Student: The target is a type II toxin-antitoxin system VapC family toxin from bacteria.

Target sequence: MEILLDTCSLIWLVMGGGKLSKAAQSQIEKAKTVYVSSISSFEIAHAASRGSLELPCEPDAWFYDALEKHDLSEIHLSGKIAAASVKLPRIHKDPCDRFIIATAKLTGLAVVTGDHIFKEYDIPTLS

Starting minibinder: MRFWKRKFYRQVAEMHQLRKKLPGIDAAEMERALAELYAATEAYVRELAGLSEDEAFERISRFIDERMAALRERFRREAQ

Tutor: All structures and outcomes here are computed predictions, untested by experiment.

Student: Which better describes the binder mutant R6M: stronger than the starting sequence, or weaker?

Tutor: Much weaker, by prediction. R6, in the binder's first helix, hydrogen-bonds to the backbone of target I28, A31, H70 and D71, forms a salt bridge with D71, and lies against I28, E29, V34 and H70. With methionine, no reliable complex emerges. It is long but lacks arginine's charge and hydrogen-bond donors, which probably anchor the helix.

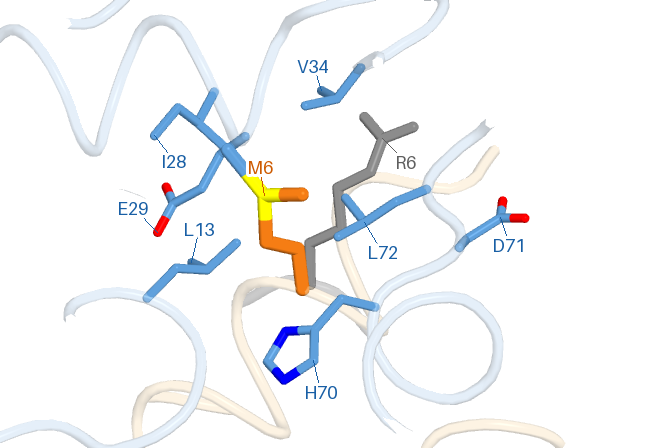
R6M near target I28, V34, H70 and D71, with the old side chain gray, the new one orange and target residues blue. Throughout, dashed lines are the polar contacts of just the one model drawn; the description keeps to bonds found in a majority of the models.

Student: Is the binder improved by A13P+E14Y?

Tutor: It appears not; predicted binding worsens. P13 keeps alanine's contact with target M15 and adds G16. Y14 rests on G16 but lacks glutamate's hydrogen bond to the target's G17 backbone, and binder Q17 loses its bonds to the M15 and G16 backbone. Proline may distort the helix, or tyrosine may suit this loop poorly; the pair leaves that open.

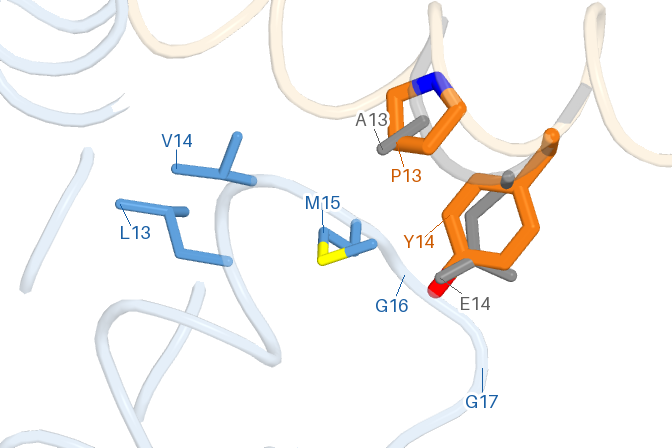
A13P+E14Y beside target M15, G16 and G17.

Student: Does A13H hurt or help binding?

Tutor: It hurts badly in the prediction. A13 sits against target M15, and with histidine there the binder finds no convincing placement. The space probably suits a compact residue, since even the proline mutant keeps that contact.

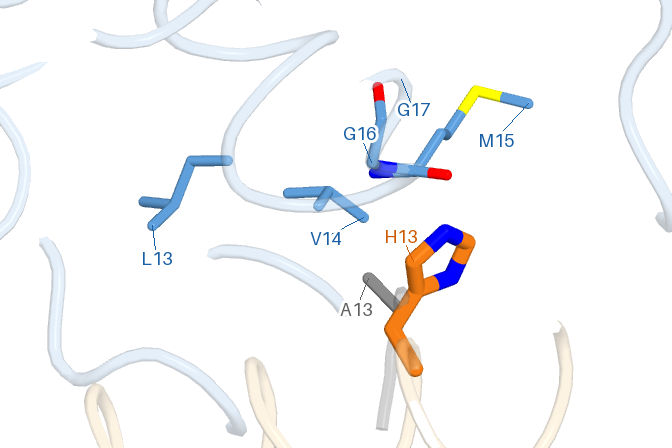
A13H beside target V14, M15 and G16.

Student: Is binding enhanced by Q17E+F57R?

Tutor: No, it is predicted to diminish. Binder Q17 hydrogen-bonds to the backbone of target M15 and G16, while F57, in the third helix, leans on target K30. The mutant's position is too uncertain to read contacts from. Glutamate cannot donate hydrogen bonds as glutamine does, and arginine may be repelled by K30, so either change could be responsible.

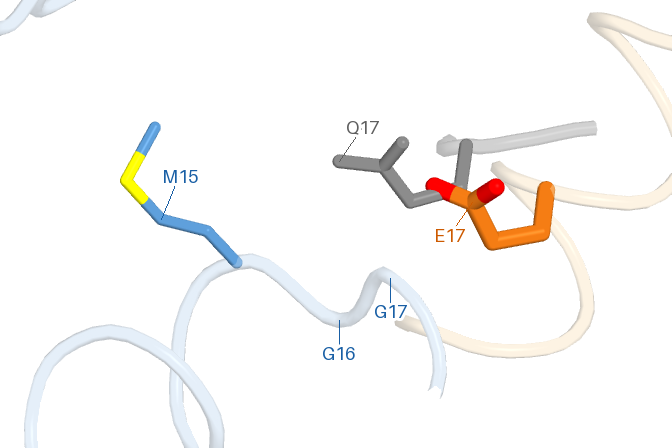
Q17E beside target M15, G16 and G17.

Student: Does R10H compromise binding relative to the starting sequence?

Tutor: No, it is a large predicted improvement, and this mutant becomes the parent sequence. H10 keeps arginine's packing against target L13 and Q25 and adds a hydrogen bond to the L13 backbone. The shorter ring seems to put a polar group at just the right distance. Binder E14 also settles against target G16, although binder Q17 gives up its bond to that residue.

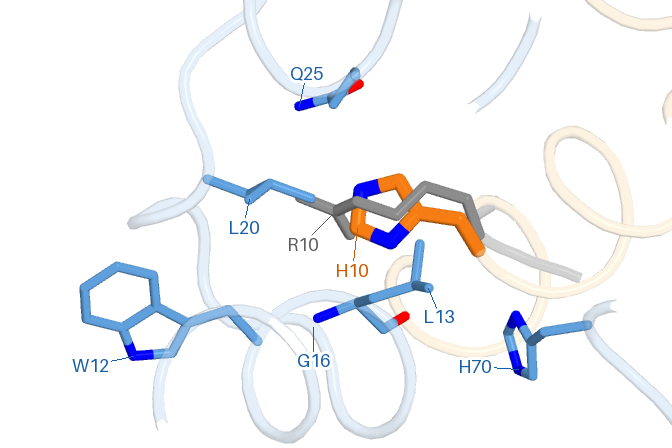
R10H near target L13 and Q25.

Student: Is R6V+Q17S a stronger binder than the parent sequence, or a weaker one?

Tutor: A far weaker one is predicted, with no dependable binding arrangement. Valine cannot reproduce R6's backbone bonds or its salt bridge with target D71, and serine may be too short for Q17's bond to target M15. Given R6M, losing arginine could be enough, but serine's share is unknown.

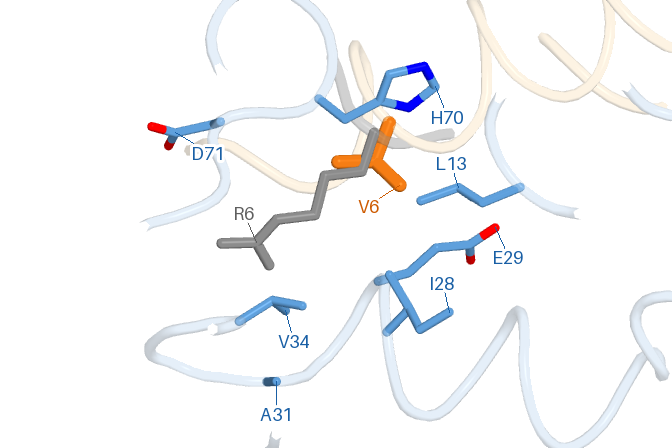
R6V near target I28, A31, H70 and D71.

Student: Does K7M+E14I improve the binder?

Tutor: It appears not; modelled binding worsens sharply. M7 still touches target E29, but lysine's salt bridge is gone. E14 lies on target G16 and bonds to the backbone of G17 and G18, whereas I14 makes no lasting contact. Both changes replace a polar interaction with a nonpolar side chain, and both may contribute.

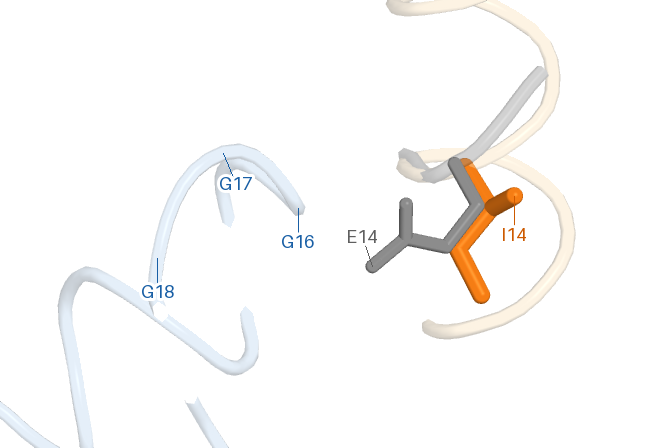
E14I beside target G16, G17 and G18.

Student: Say whether H10V hurts or helps.

Tutor: It is predicted to hurt a great deal. Valine only grazes target L13, Q25 and H70, and its side chain cannot bond to the L13 backbone. Binder E14 also loses its packing on target G16. Position 10 seems to need more reach and polarity than valine offers.

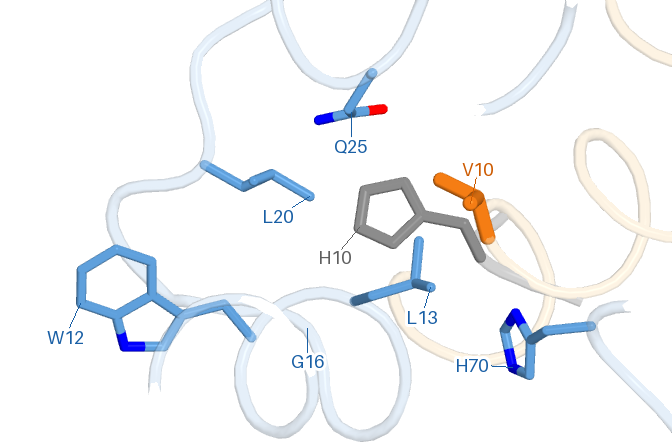
H10V near target L13, Q25 and H70.

Student: Does E14T enhance binding?

Tutor: No, computed binding is diminished. Threonine merely brushes target G16 and loses the hydrogen bonds to G17 and G18. This change comes alone, so it shows that position 14 matters in itself. Glycines leave the backbone exposed, and glutamate probably has both the length and the acceptor oxygens to engage it.

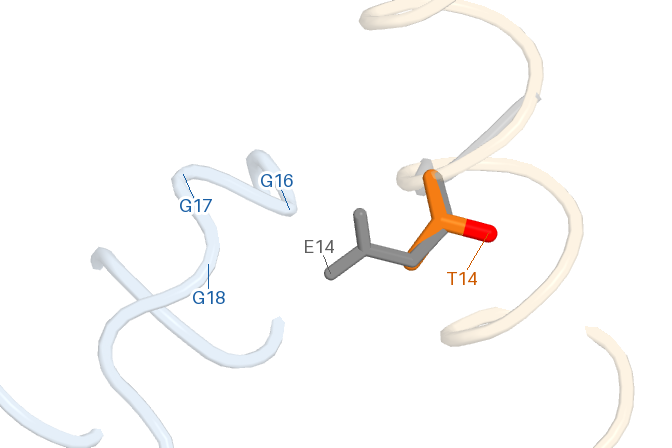
E14T beside target G16, G17 and G18.

Student: Does K7R+H10V compromise binding relative to the parent sequence?

Tutor: Yes, the prediction is that it does. R7 preserves lysine's packing and salt bridge with target E29, but V10 again lacks the bond to target L13, and binder E14 loses contacts with target G16 and G17. The drop is smaller than for H10V alone, so arginine may compensate a little, though the contacts don't show how.

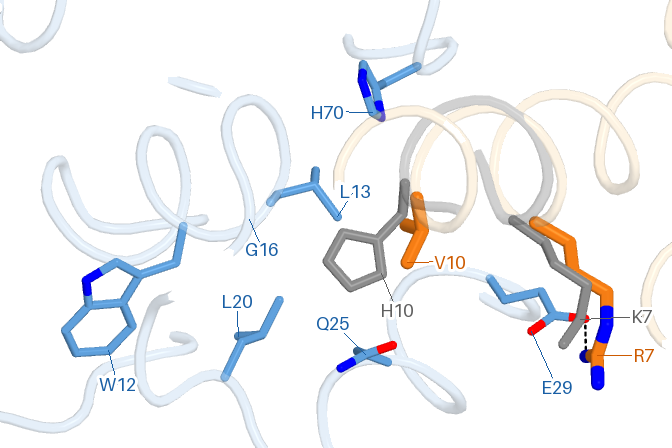
K7R+H10V near target L13, Q25 and E29.

Student: Which describes F3K: stronger than the parent sequence, or weaker?

Tutor: Stronger, as modelled, so it is carried forward with R10H. F3, at the start of the first helix, hardly meets target E29 and D71, while K3 hydrogen-bonds to the backbone of target K30. Binder R2 gains a salt bridge with target E68, though R6 loses its bond to target H70. A flexible donor seems more useful here than a largely idle aromatic ring.

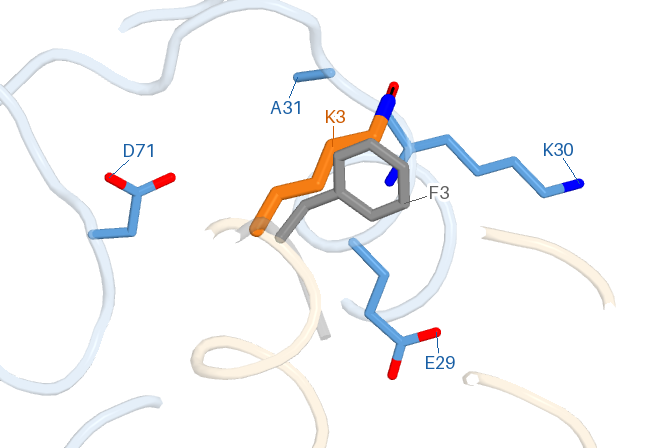
F3K near target E29, K30 and D71.

Student: Is the binder improved by Q17R+F57N?

Tutor: It appears not; expected binding worsens. R17 still lies along target G16 and G17 but misses glutamine's bond to the M15 backbone. N57 lets go of target E29 and K30, which phenylalanine touches, and binder H10 loses contact with target Q25. The missing backbone bond is a plausible cause, but neither change is tested alone.

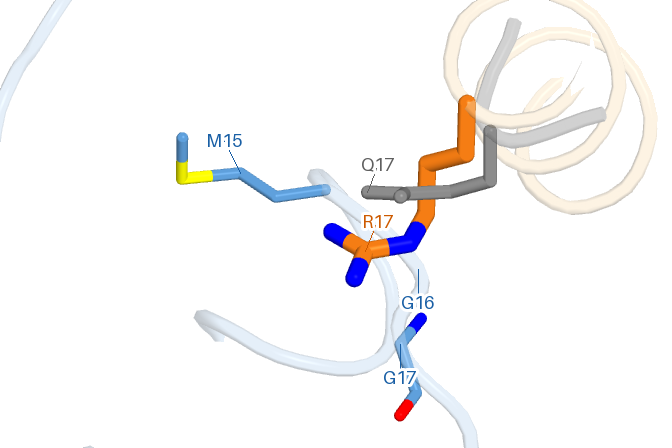
Q17R beside target M15, G16 and G17.

Student: Does H10R hurt or help?

Tutor: It hurts predicted binding. The restored arginine packs against target L13 and Q25 and hydrogen-bonds to Q25, but the bond to the L13 backbone disappears. Binder E14 loses contacts with target G16 and G17, and R2 its bridge to target E68. As with valine, the result suggests that histidine's particular fit matters and may help seat its neighbors.

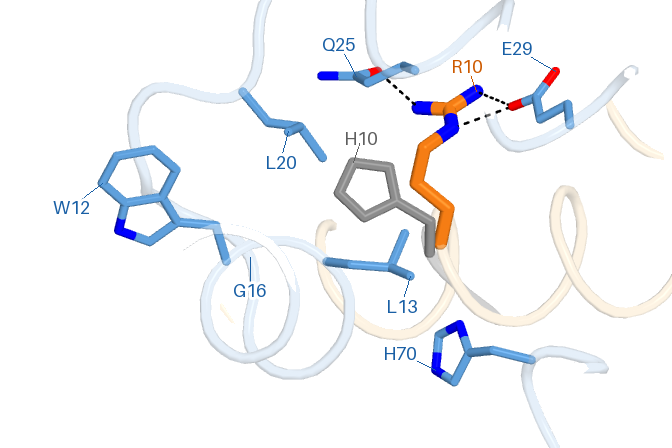
H10R near target L13 and Q25.

Student: Is binding enhanced by Y9W+F57L?

Tutor: Yes, it is enhanced in the prediction, and both changes join the parent sequence. W9 lies against target K69 and H70 as tyrosine does, while L57 only skims target E29 and K30. Binder R2 gains a bond to the target's E68 backbone, and K3 now rests on target K32. The larger ring may cover its patch better, but the credit belongs to the pair. Close packing at position 57 seems dispensable.

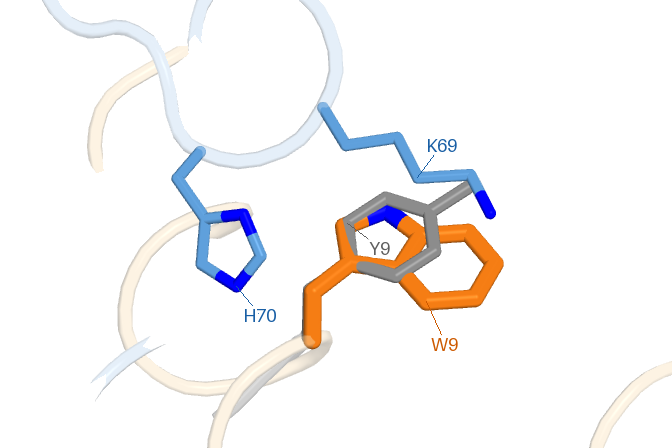
Y9W beside target K69 and H70.

Student: Does R2T+E14S compromise binding?

Tutor: Yes, it compromises modelled binding. R2, just before the first helix, forms salt bridges with target E68 and D71 and bonds to the E68 backbone; T2 manages only a hydrogen bond to D71. S14 has no stable contact with the target's glycine loop. That echoes E14T and could explain the decline, though T2 may contribute.

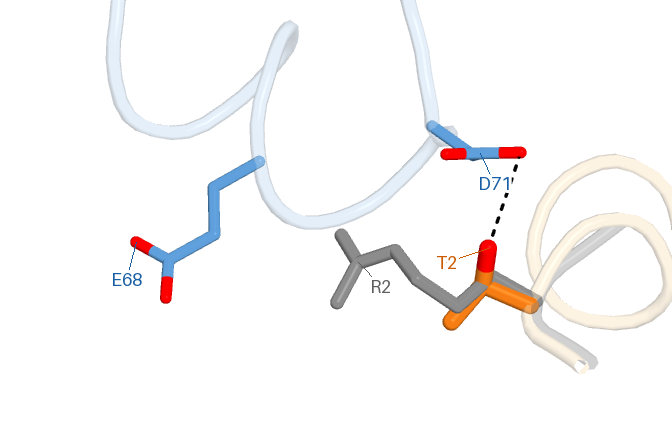
R2T near target E68 and D71.

Student: Is K5V stronger than the parent sequence, or weaker?

Tutor: Much weaker, the prediction says, and no trustworthy complex forms. Binder K5 has only glancing contact with target K69 and H70, so the contacts don't explain this. Valine's poor fit in helices is one possibility.

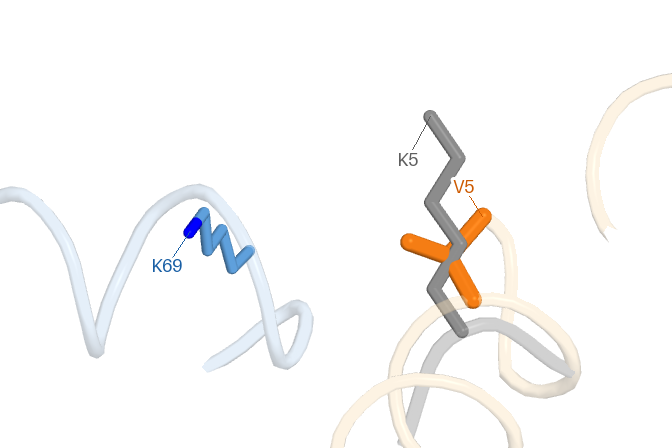
K5V near target K69, with the mutant laid onto the parent sequence's pose.

Student: Does R2K improve the binder?

Tutor: It appears not; predicted binding stays about the same, and R2 is retained. K2 still touches target D71 but loses the salt bridges and the bond to the target's E68 backbone. Those interactions apparently add little, perhaps because they lie at a flexible end of the binder.

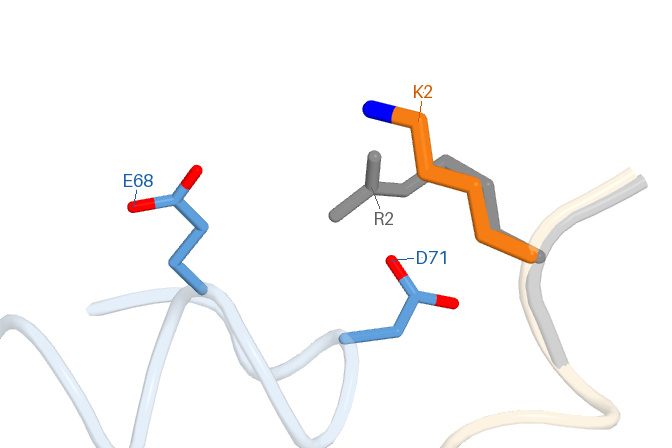
R2K near target E68 and D71.

Student: Which design is best overall?

Tutor: The one carrying F3K+Y9W+R10H+F57L. It is predicted to bind far better than the starting sequence, with a confidently modelled interface.

Its sequence is: MRKWKRKFWHQVAEMHQLRKKLPGIDAAEMERALAELYAATEAYVRELAGLSEDEALERISRFIDERMAALRERFRREAQ

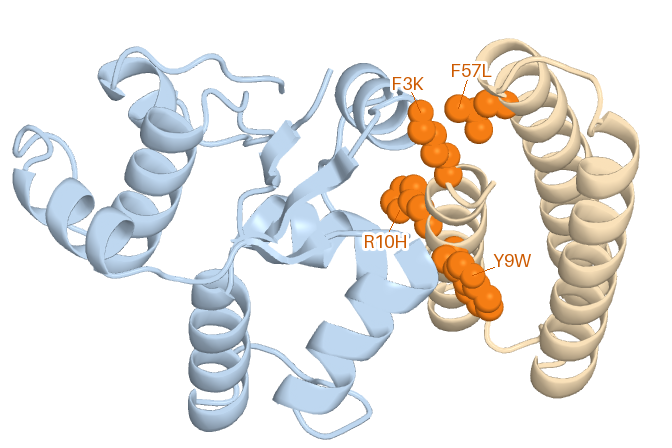
The whole final complex, with the target pale blue, the binder pale orange and the side chains that differ from the start as orange spheres.

Student: What does this target want from a binder?

Tutor: The predictions favor a helix whose polar side chains reach the target's exposed backbone. The clearest preferences are binder R6, bonding to target I28, A31 and D71; H10, bonding to target L13; and E14, engaging the target's glycine loop at G17. They also favor a compact residue at binder position 13 against target M15, and lysine at position 3 to reach the backbone of target K30.

With less certainty, since the evidence comes from paired changes, they favor glutamine at binder position 17 for the target's M15 backbone, a positive charge at 7 opposite target E29, and tryptophan at 9 over target K69 and H70, together with leucine at 57. Position 2 accepts arginine or lysine.

They argue against nonpolar replacements at binder positions 6 and 10, arginine at 10, short side chains at 14, histidine at 13, and valine at 5, even though that position scarcely meets the target.